# Fitting a Nanobody to a ChrR-like Cupin Protein: Problems and Solutions

The target is a ChrR-like cupin domain-containing protein from Pseudomonadota.

Target sequence: MMTAIDRQHSGSHRIDTTLNDWQETGSPGFWMKPIFKDSQTGVSTALMKIDPGAYTPDHAHDQLEEIYVLDGDFYDAEHSYGPGHYCQRAIGAMHEAGSKGGCTMLLMYRR

Starting nanobody: DVQLVESGGGLVQPGGSLRLSCAASESLEGINLMAWYRQGPGEQRELVAVILRDGGTKYADSVKGRFTISRDNAKNMVYLLMSNLRPEDTAVYYCNRDPYLPWGQGTQVTVSS

Predicted starting complex, target first:
Amino acid sequence: MMTAIDRQHSGSHRIDTTLNDWQETGSPGFWMKPIFKDSQTGVSTALMKIDPGAYTPDHAHDQLEEIYVLDGDFYDAEHSYGPGHYCQRAIGAMHEAGSKGGCTMLLMYRR
Amino acid sequence: DVQLVESGGGLVQPGGSLRLSCAASESLEGINLMAWYRQGPGEQRELVAVILRDGGTKYADSVKGRFTISRDNAKNMVYLLMSNLRPEDTAVYYCNRDPYLPWGQGTQVTVSS
């Protein structure tokens, strides 16, 4: 929580996310490492890790969600996404998500 | 973060109605989406209804025509009006704007046959 970059910082910033702990989310088996958070707009960037076998049924988010897979695979009802794949979800788009073998991704919320 | 507190649950006969309330600790004006979820005994949590900032709504097929989600920005409240309740609607109901945020205690709805 203390490690995320705030929008008000100037210049260039470096964070080594390997030094930070994964934080539990409200969805079991879905973990986050915050990287950037604009507390005024809610725009954010984080790493997400999905444990092997973790699954969350249909849900929606209050922001545009962008996902870029770094390692492993995750699935929704229509597709499987592996390293290098990108997923975008509009505000209110209902979707499920899970991972058979585990997955690490870059997770971004935009307005 | 915005704190959300669910209330309005109870015991009701089949065919009855209830209105659930979700009280927010901060203004809803900046929140693009609020949703109701439910979790029945031994089941996974499922999405029930969504309301967007512009007033758009979406519902799970199992509740369409029976449930209505609404929001009252002046009172910082989100409501779920449940009509024609069935035993299958028995669950703990939760409101949240994002499933990765913490969940509240929820409010129990029991529809006894």

Every structure and outcome here is computed, not measured, and the predicted effects on binding may be mistaken. Residues are numbered sequentially along each chain.

## The CDR3 tip and its neighbours

Problem 1: The starting nanobody is the first working design. It receives Asn32→Ser in CDR1, with Asp98→Gly and Pro99→Arg in CDR3. What happens?

Solution: Computed binding goes down sharply, so the working design stays as it is. There, Asn32's side chain hydrogen-bonds to the backbone of target Asp62 and packs on target Asp62 and Ile91. Asp98 hydrogen-bonds to target His61, despite lying near the like-charged Asp62. Pro99 packs on target His59 and His61, while its backbone hydrogen-bonds to target Ser27. The variant has no reliable modelled placement, so its own contacts are unknown. Arg99's size and charge may suit this spot poorly, but the three replacements are not separated.

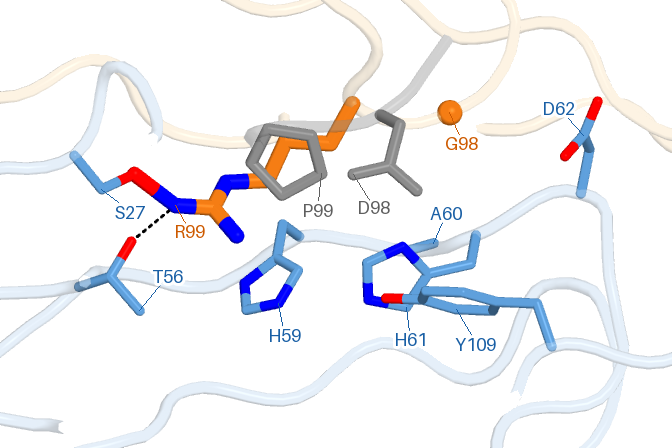
Close-up of Pro99→Arg and Asp98→Gly, old side chains gray and new ones orange, with target residues including Ser27, His59, His61 and Asp62 in blue. These views use one predicted model apiece and draw its polar contacts as dashes; the discussion ignores those that don't recur across predictions.

Problem 2: Two CDR3 replacements, Asp98→Glu and Leu101→Asp, enter the working design. Does the score move?

Solution: Hardly at all: the modelled interaction is about as strong as before, and the working design is kept. Glu98 retains the hydrogen bond to target His61, plausibly because it has the same charge as Asp. Residue 101 grazes target Gly26 both before and after. Pro99 loses its backbone-to-backbone hydrogen bond with target Ser27, at no clear predicted cost.

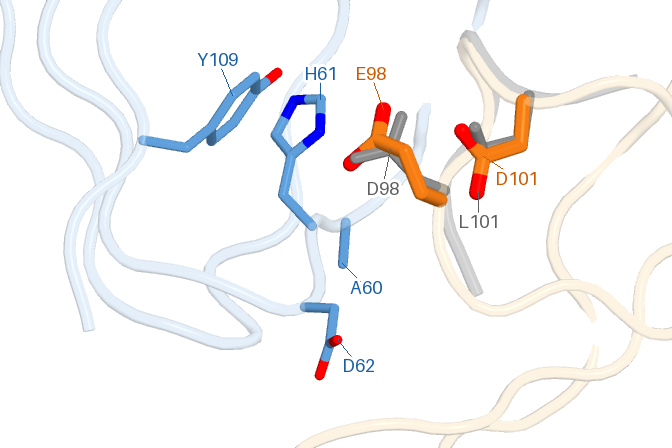
Close-up of Asp98→Glu and Leu101→Asp, with target Ala60, His61, Asp62 and Tyr109.

Problem 3: Lys58→Tyr in CDR2 is paired with Leu101→His in CDR3. How does the pair fare?

Solution: It is far inferior by the score, and the working design is unchanged. Lys58 only lightly touches target Gly92 and Met94, and Leu101 only lightly touches target Gly26. No dependable position emerges for the variant. Such slight contacts do not explain so large a predicted loss, nor show which replacement causes it.

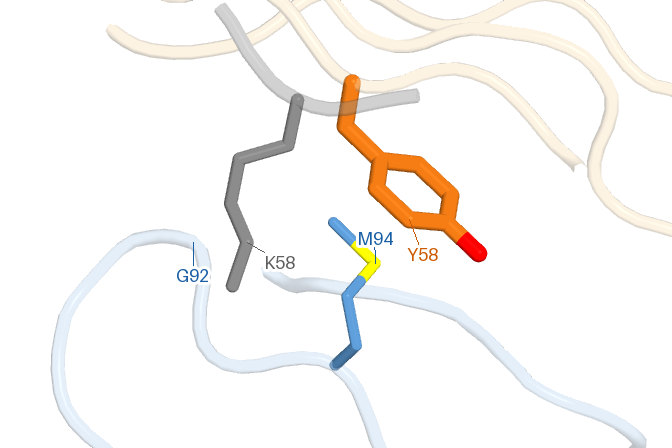
Close-up of Lys58→Tyr, with target Gly92 and Met94.

Problem 4: Asn32→Met in CDR1 joins Pro99→Asn and Tyr100→Gln in CDR3. What is the effect on the working design?

Solution: The trio is predicted to destabilize the complex severely, and it is not carried forward. Tyr100 sits among target Thr25, Ser27, Phe30, Met32, Met48 and His61, and pairs backbone to backbone with target Gly26. After the change, the model cannot place the binder with confidence. Gln100 lacks an aromatic ring and probably fills this largely nonpolar site less well, though Asn32 and Pro99 change too.

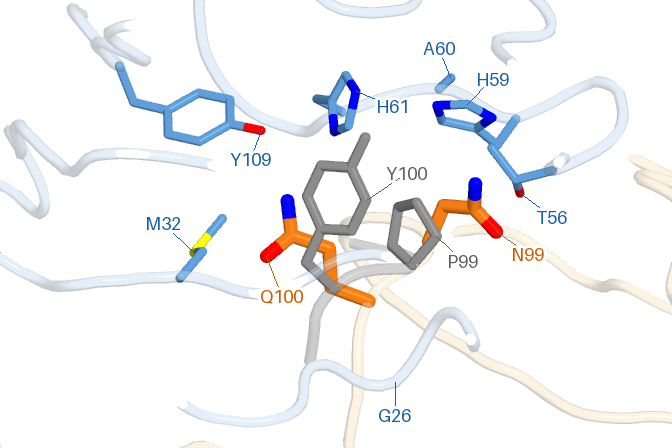
Close-up of Tyr100→Gln and Pro99→Asn, laid onto the earlier design's pose, with target residues including Gly26, Met32, His59 and His61.

Problem 5: Leu52→Val in CDR2 is combined with Arg97→Pro and Asp98→Asn in CDR3. Is the result superior or inferior?

Solution: Inferior by the score, so the working design remains. Leu52 merely brushes target Ile91 and Gly92, Arg97 packs on target Asp62, and Asp98 hydrogen-bonds to target His61. What replaces these contacts is unclear, since the variant's modelled position is untrustworthy. Losing Arg97's positive charge beside the negative Asp62 may contribute, but the three effects cannot be told apart.

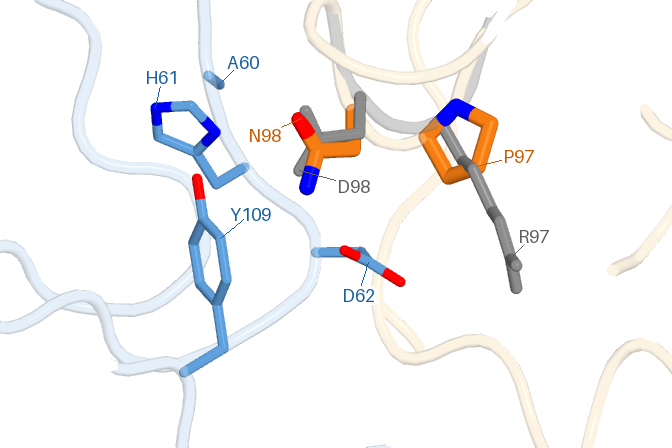
Close-up of Asp98→Asn and Arg97→Pro, with target Ala60, His61, Asp62 and Tyr109.

## Where CDR1 and CDR3 share the surface

Problem 6: Leu33→Phe in CDR1 and Leu101→Phe in CDR3 each bring in an aromatic ring. What do they change?

Solution: Computed binding is essentially level, and the working design stands. Leu33 packs on target Asp62; Phe33 packs instead on target Ala60 and Met94, and its backbone hydrogen-bonds to Asp62. Residue 101 still only grazes target Gly26. Nearby, Asn32 exchanges its side-chain hydrogen bond to Asp62 for a backbone one and leaves Ile91, while Tyr37 shifts from target His59 to Pro57 and Leu47 gains packing on target Asp58. These gains and losses may roughly cancel.

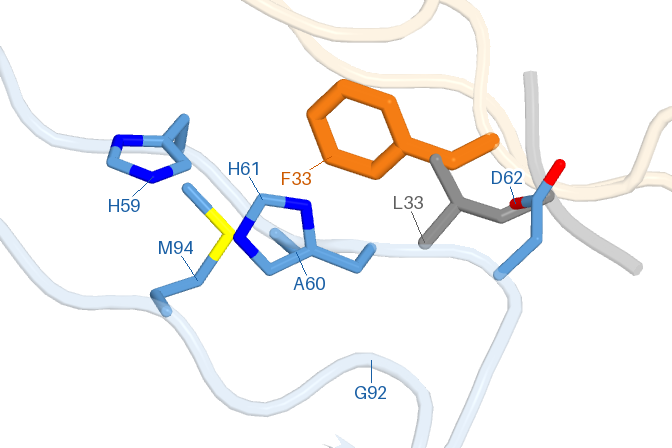
Close-up of Leu33→Phe, with target residues including His59, Ala60, Asp62 and Met94.

Problem 7: Three neighbours in CDR3 change together: Pro99→Val, Tyr100→Gly and Leu101→Phe. How does the complex respond?

Solution: The modelled interaction gets weaker, and the previous working design continues. Pro99's packing on target His59 and His61, and Tyr100's in its pocket around target Phe30, Met32 and Met48, can no longer be confirmed, because no credible placement is found. Gly100 has no side chain to fill that pocket, a likely contributor, although this round does not isolate it.

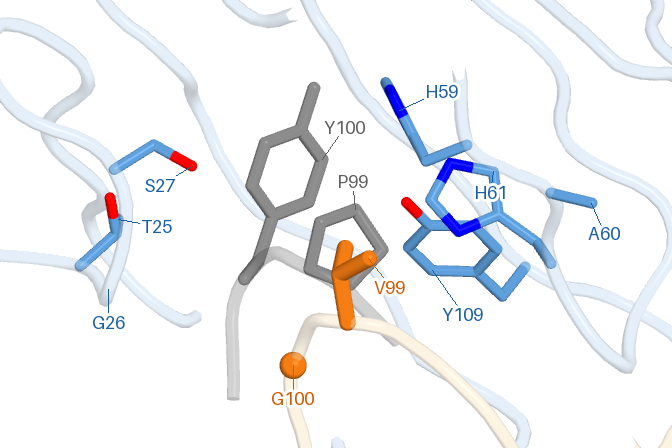
Close-up of Tyr100→Gly and Pro99→Val, with target residues including Thr25, Gly26, Ser27 and His59.

Problem 8: Asn32→Ser in CDR1 is tried with Tyr100→Val in CDR3. Can the working design absorb both?

Solution: Computed binding goes down, and neither replacement is kept. Asn32 holds the backbone of target Asp62 through its side chain, and Tyr100 packs against target Phe30, Met32 and Met48, among others. The model offers no firm view of what follows. Val100 is nonpolar but much smaller than Tyr, so it probably leaves part of the pocket empty; Ser32's share is unknown.

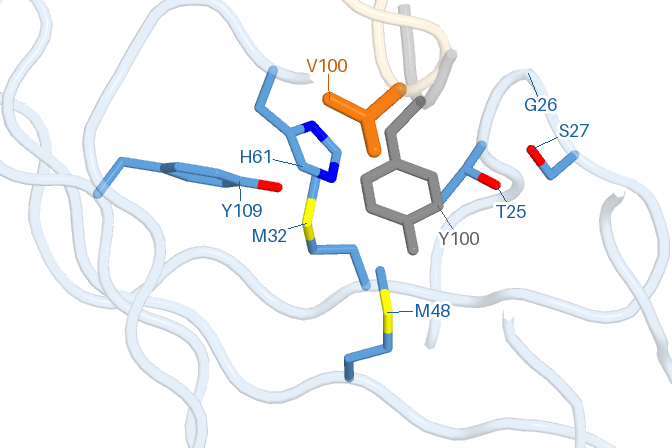
Close-up of Tyr100→Val, with target residues including Gly26, Ser27, Met32 and Met48.

Problem 9: In CDR3, Pro99→Trp puts in a large ring while Tyr100→Ile removes one. What is the net effect?

Solution: The pair is predicted to destabilize the complex, and the working design is retained. Before the change, Pro99 lies on target His59 and His61, with Tyr100 beside it in the Met32 and Met48 pocket. Afterwards the binder's position is too uncertain to read. Ile100 is nonpolar but not aromatic, so greasiness alone may not replace Tyr, though bulky Trp99 could also be at fault.

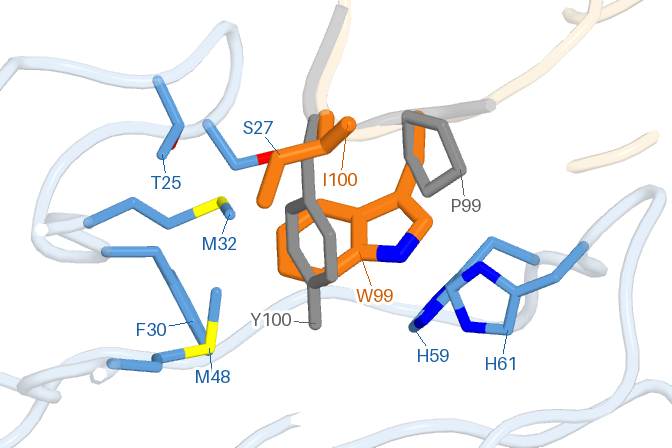
Close-up of Pro99→Trp and Tyr100→Ile, with target residues including Phe30, Met32, Met48 and His59.

Problem 10: Leu33→Tyr in CDR1, Lys58→Met in CDR2 and Asp98→Glu in CDR3 are combined. Does the set help?

Solution: No; it is far inferior by the score, and the working design does not change. Leu33 packs on target Asp62, Lys58 lightly touches target Gly92 and Met94, and Asp98 bonds to target His61. The new arrangement cannot be modelled reliably. Asp98→Glu was neutral in an earlier pair, which turns some suspicion toward the other two or the combination, but the contacts do not settle it.

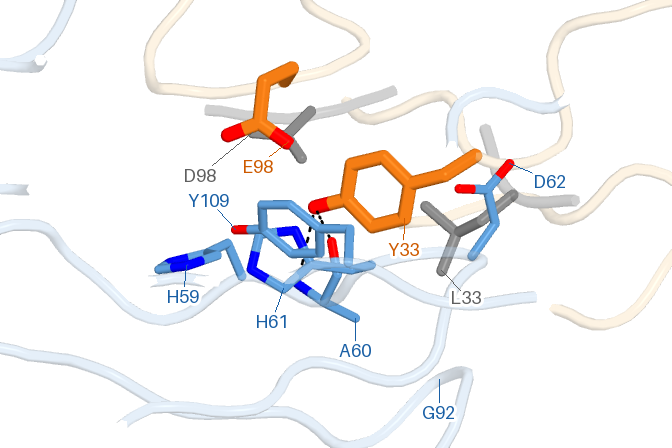
Close-up of Leu33→Tyr and Asp98→Glu, with target residues including His59, Ala60, His61 and Asp62.

## The charged rim and the Asp62 edge

Problem 11: Lys58→Arg in CDR2 and Arg97→Lys in CDR3 swap one basic residue for another, while Pro99→Leu changes a nonpolar one. How much does this matter?

Solution: A great deal: computed binding drops heavily, and the working design holds. Lys58 makes only light contact near target Met94, Arg97 packs on target Asp62, and Pro99 packs on target His59 and His61. The variant's pose is too doubtful to list new contacts. Both basic swaps keep the positive charge, so charge alone does not explain the loss.

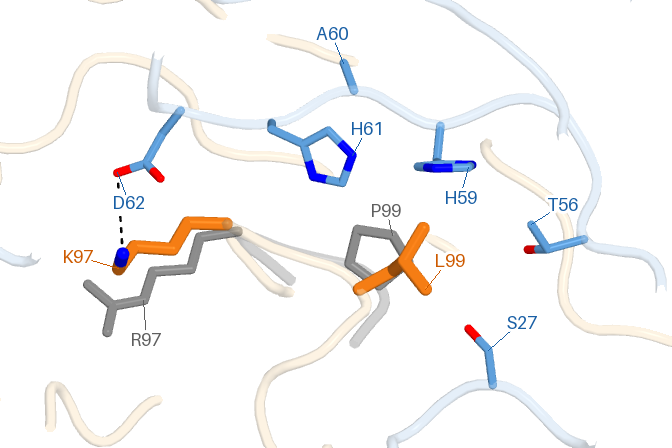
Close-up of Pro99→Leu and Arg97→Lys, with target residues including Ser27, His59, His61 and Asp62.

Problem 12: Ile31→Ser in CDR1 accompanies Leu101→Phe in CDR3. What does the score say?

Solution: The modelled interaction gets weaker, and the working design stays in place. Ile31 only skims target Asp62, and Leu101 only skims target Gly26; no trustworthy pose shows what Ser31 or Phe101 does. Phe101 was part of a neutral pair earlier, so Ser31, smaller and more polar than Ile, is the likelier problem, though not a proven one.

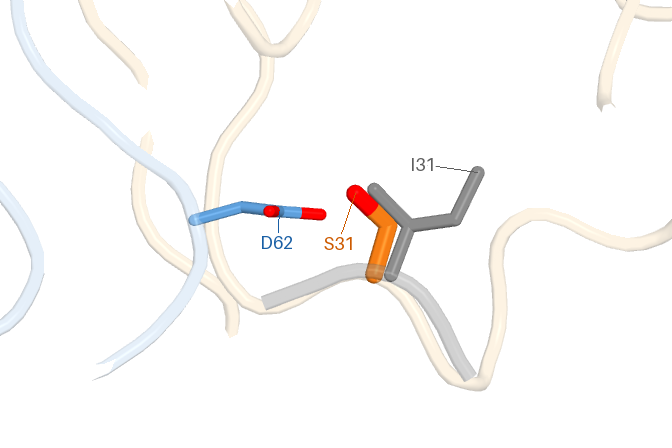
Close-up of Ile31→Ser, with target Asp62.

Problem 13: Asn32→Gly and Leu33→Arg change adjacent CDR1 residues facing target Asp62. What follows?

Solution: The complex is predicted to be strongly destabilized, and the working design is untouched. The original Asn32 side chain hydrogen-bonds to the backbone of Asp62, on which Leu33 also packs. The replacement pair has no settled modelled position. A positive Arg near a negative Asp might have seemed favourable, so the known contacts leave the size of this loss unexplained.

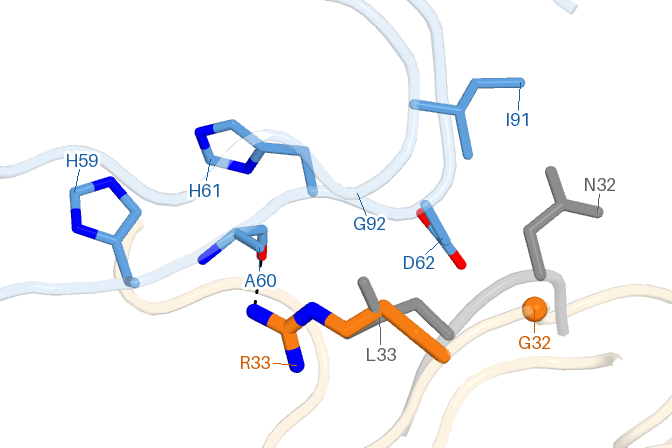
Close-up of Leu33→Arg and Asn32→Gly, with target residues including His59, Ala60, Asp62 and Ile91.

Problem 14: Arg97→Asn, Asp98→Asn and Pro99→Ala trim a stretch of CDR3. Is it tolerated?

Solution: Not by the prediction: computed binding goes down, and the working design persists. The stretch originally packs Arg97 on target Asp62, bonds Asp98 to target His61 and sets Pro99 on target His59 and His61. Its fate is unclear without a dependable pose. As in the earlier Arg97→Pro round, losing the positive charge beside Asp62 may matter, but Asp98 changes both times.

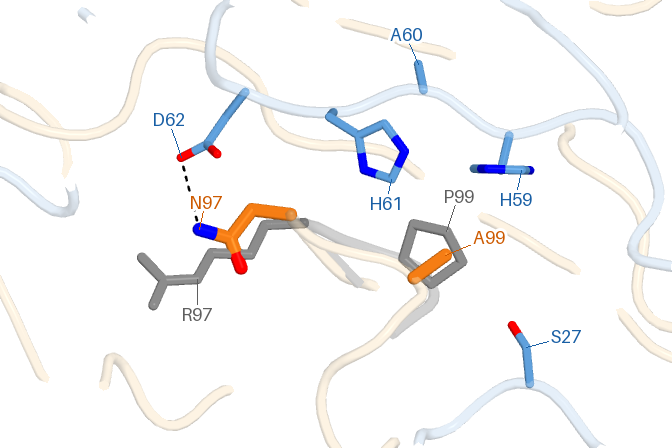
Close-up of Pro99→Ala and Arg97→Asn, with target Ser27, His59, Ala60, His61 and Asp62.

Problem 15: Asn32→Lys in CDR1 is joined by Pro99→Gln and Tyr100→Gln in CDR3. What is the outcome?

Solution: It is inferior by a wide margin, and the working design is carried on. Asn32's bond to target Asp62, Pro99's packing on the target histidines and Tyr100's pocket contacts all lose their confident modelled basis. Gln100 again puts a polar, non-aromatic side chain where Tyr packs against target Phe30 and methionines, a plausible but unisolated cause.

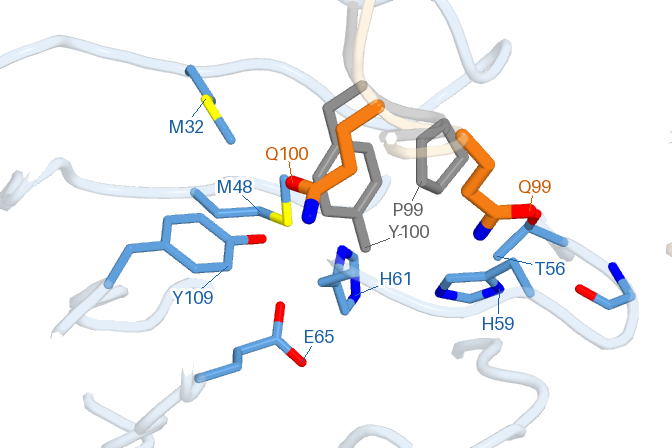
Close-up of Tyr100→Gln and Pro99→Gln, laid onto the earlier design's pose, with target residues including Met32, Met48, His59 and His61.

## CDR1 beside His59 and Ala60

Problem 16: Leu33→Tyr in CDR1 is paired with Pro99→Val in CDR3. How does the pair compare with the working design?

Solution: It is superior by the score and becomes the new working design. Leu33 packed on target Asp62; Tyr33 packs on target His59 and Ala60, and its backbone hydrogen-bonds to Asp62. Val99 keeps the backbone bonds to target Ser27 and the packing on His59, but not that on His61. Asn32 trades its side-chain contacts for a backbone bond to Asp62, while Tyr37 packs on target Pro57 and its side chain bonds to the backbone of Asp58. Tyr33's larger, aromatic side chain may account for some of the gain, but Val99 arrives with it.

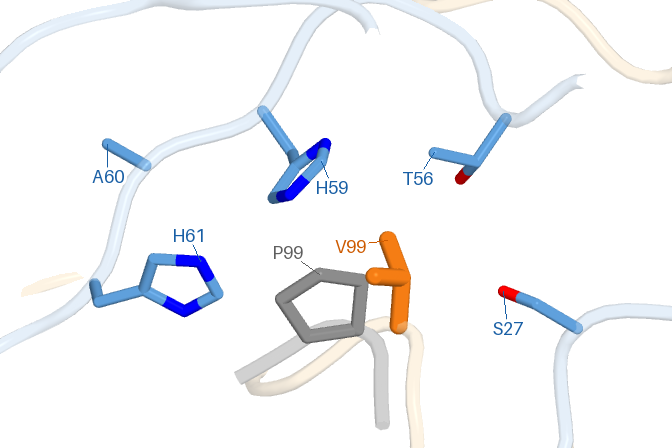
Close-up of Pro99→Val, with target Ser27, Thr56, His59, Ala60 and His61.

Problem 17: Three CDR1 replacements, Ile31→Pro, Asn32→Ser and Met34→Val, enter the new working design. Where does this lead?

Solution: Computed binding goes up again, and this variant becomes the working design. Pro31 gives up Ile31's light touch on target Asp62. Ser32 only brushes Asp62, without Asn32's backbone bond. Residue 34 has no steady target contact before or after. The gains lie elsewhere: Tyr33's side chain now hydrogen-bonds to the backbone of target Ala60, and Leu52 packs on target Gly92. These may outweigh the losses, though no single replacement can be credited.

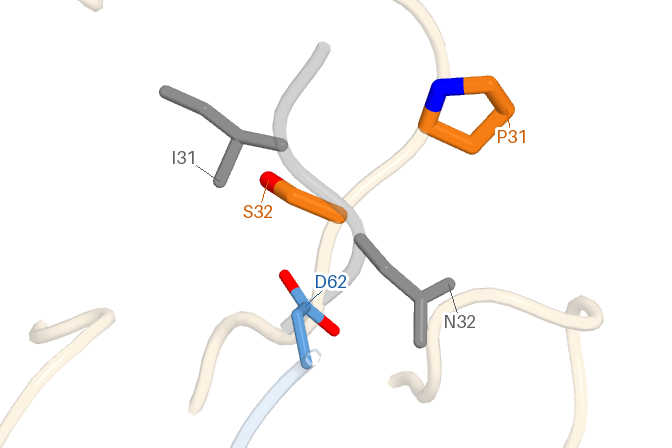
Close-up of Asn32→Ser and Ile31→Pro, with target Asp62.

Problem 18: Tyr33→Leu in CDR1 and Tyr100→Phe in CDR3 each remove a hydroxyl group from the working design. What does that do?

Solution: The modelled interaction gets much weaker, and the working design is kept. Leu33 packs on target Ala60 and Asp62 and keeps the backbone bond to Asp62, but loses the packing on His59 and the side-chain bond to Ala60. Phe100 keeps Tyr100's packing and its pairing with target Gly26, and adds His61. Tyr37 loses its contacts with target Pro57 and Asp58, and Leu52 leaves Gly92, while Leu47 gains target Met94 and Asp98 gains a bond to His61. Losing polar bonds near residue 33 may contribute, but Phe100's part is unresolved.

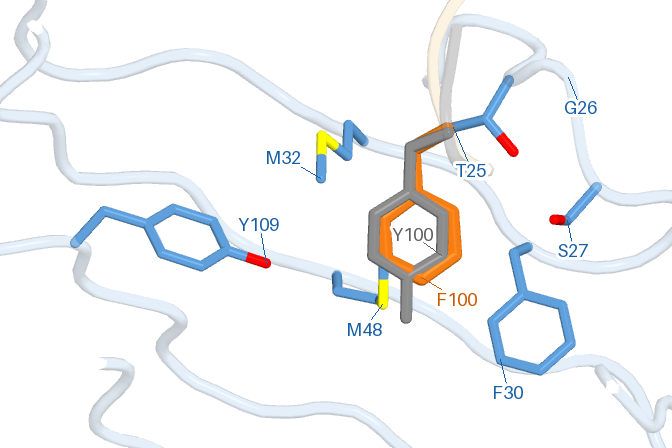
Close-up of Tyr100→Phe, with target residues including Thr25, Ser27, Phe30, Met32 and Met48.

## The best design

The best design overall is the one carrying Ile31→Pro, Asn32→Ser, Leu33→Tyr, Met34→Val and Pro99→Val. It is predicted to bind far better than the start, with moderate confidence in its modelled interface.

Best sequence: DVQLVESGGGLVQPGGSLRLSCAASESLEGPSYVAWYRQGPGEQRELVAVILRDGGTKYADSVKGRFTISRDNAKNMVYLLMSNLRPEDTAVYYCNRDVYLPWGQGTQVTVSS

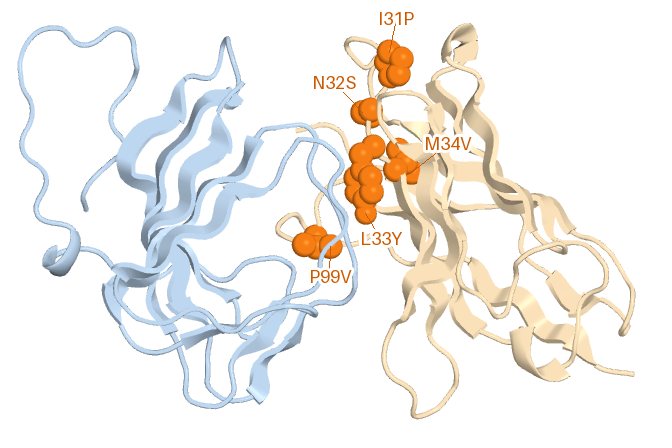
The whole final complex, target pale blue and binder pale orange, with the side chains that differ from the start as orange spheres.

## What this target wants from a binder

The predictions favor an aromatic anchor at binder position 100, in the pocket lined by target Thr25, Ser27, Phe30, Met32 and Met48. Tyr is the safest choice: Gln, Gly, Val and Ile all appear in losing sets, and so does Phe, although it keeps the packing. None was tested alone.

At position 33, they favor Tyr, which can pack on target His59 and Ala60 and bond to the Ala60 backbone. It still needs suitable company, since one set containing it fails badly.

Position 99 appears to want a compact, nonpolar residue that preserves the backbone bonds to target Ser27. Pro and Val both serve, though Val also appears in a losing set with Gly100. Arg, Asn, Gln, Trp, Leu and Ala occur only in losing sets.

Asn32's side-chain bond to target Asp62 looks dispensable once Tyr33 is in place. Lys58 and Arg97 are best left alone: every set that changes either one loses, even when positive charge is kept, but always alongside other replacements. At position 98, Glu is tolerated in one pair, while Asn and Gly appear only in losing sets.

Above all, the predictions advise against emptying the Tyr100 pocket or making it more polar, and against changing several contact residues at once without testing them separately.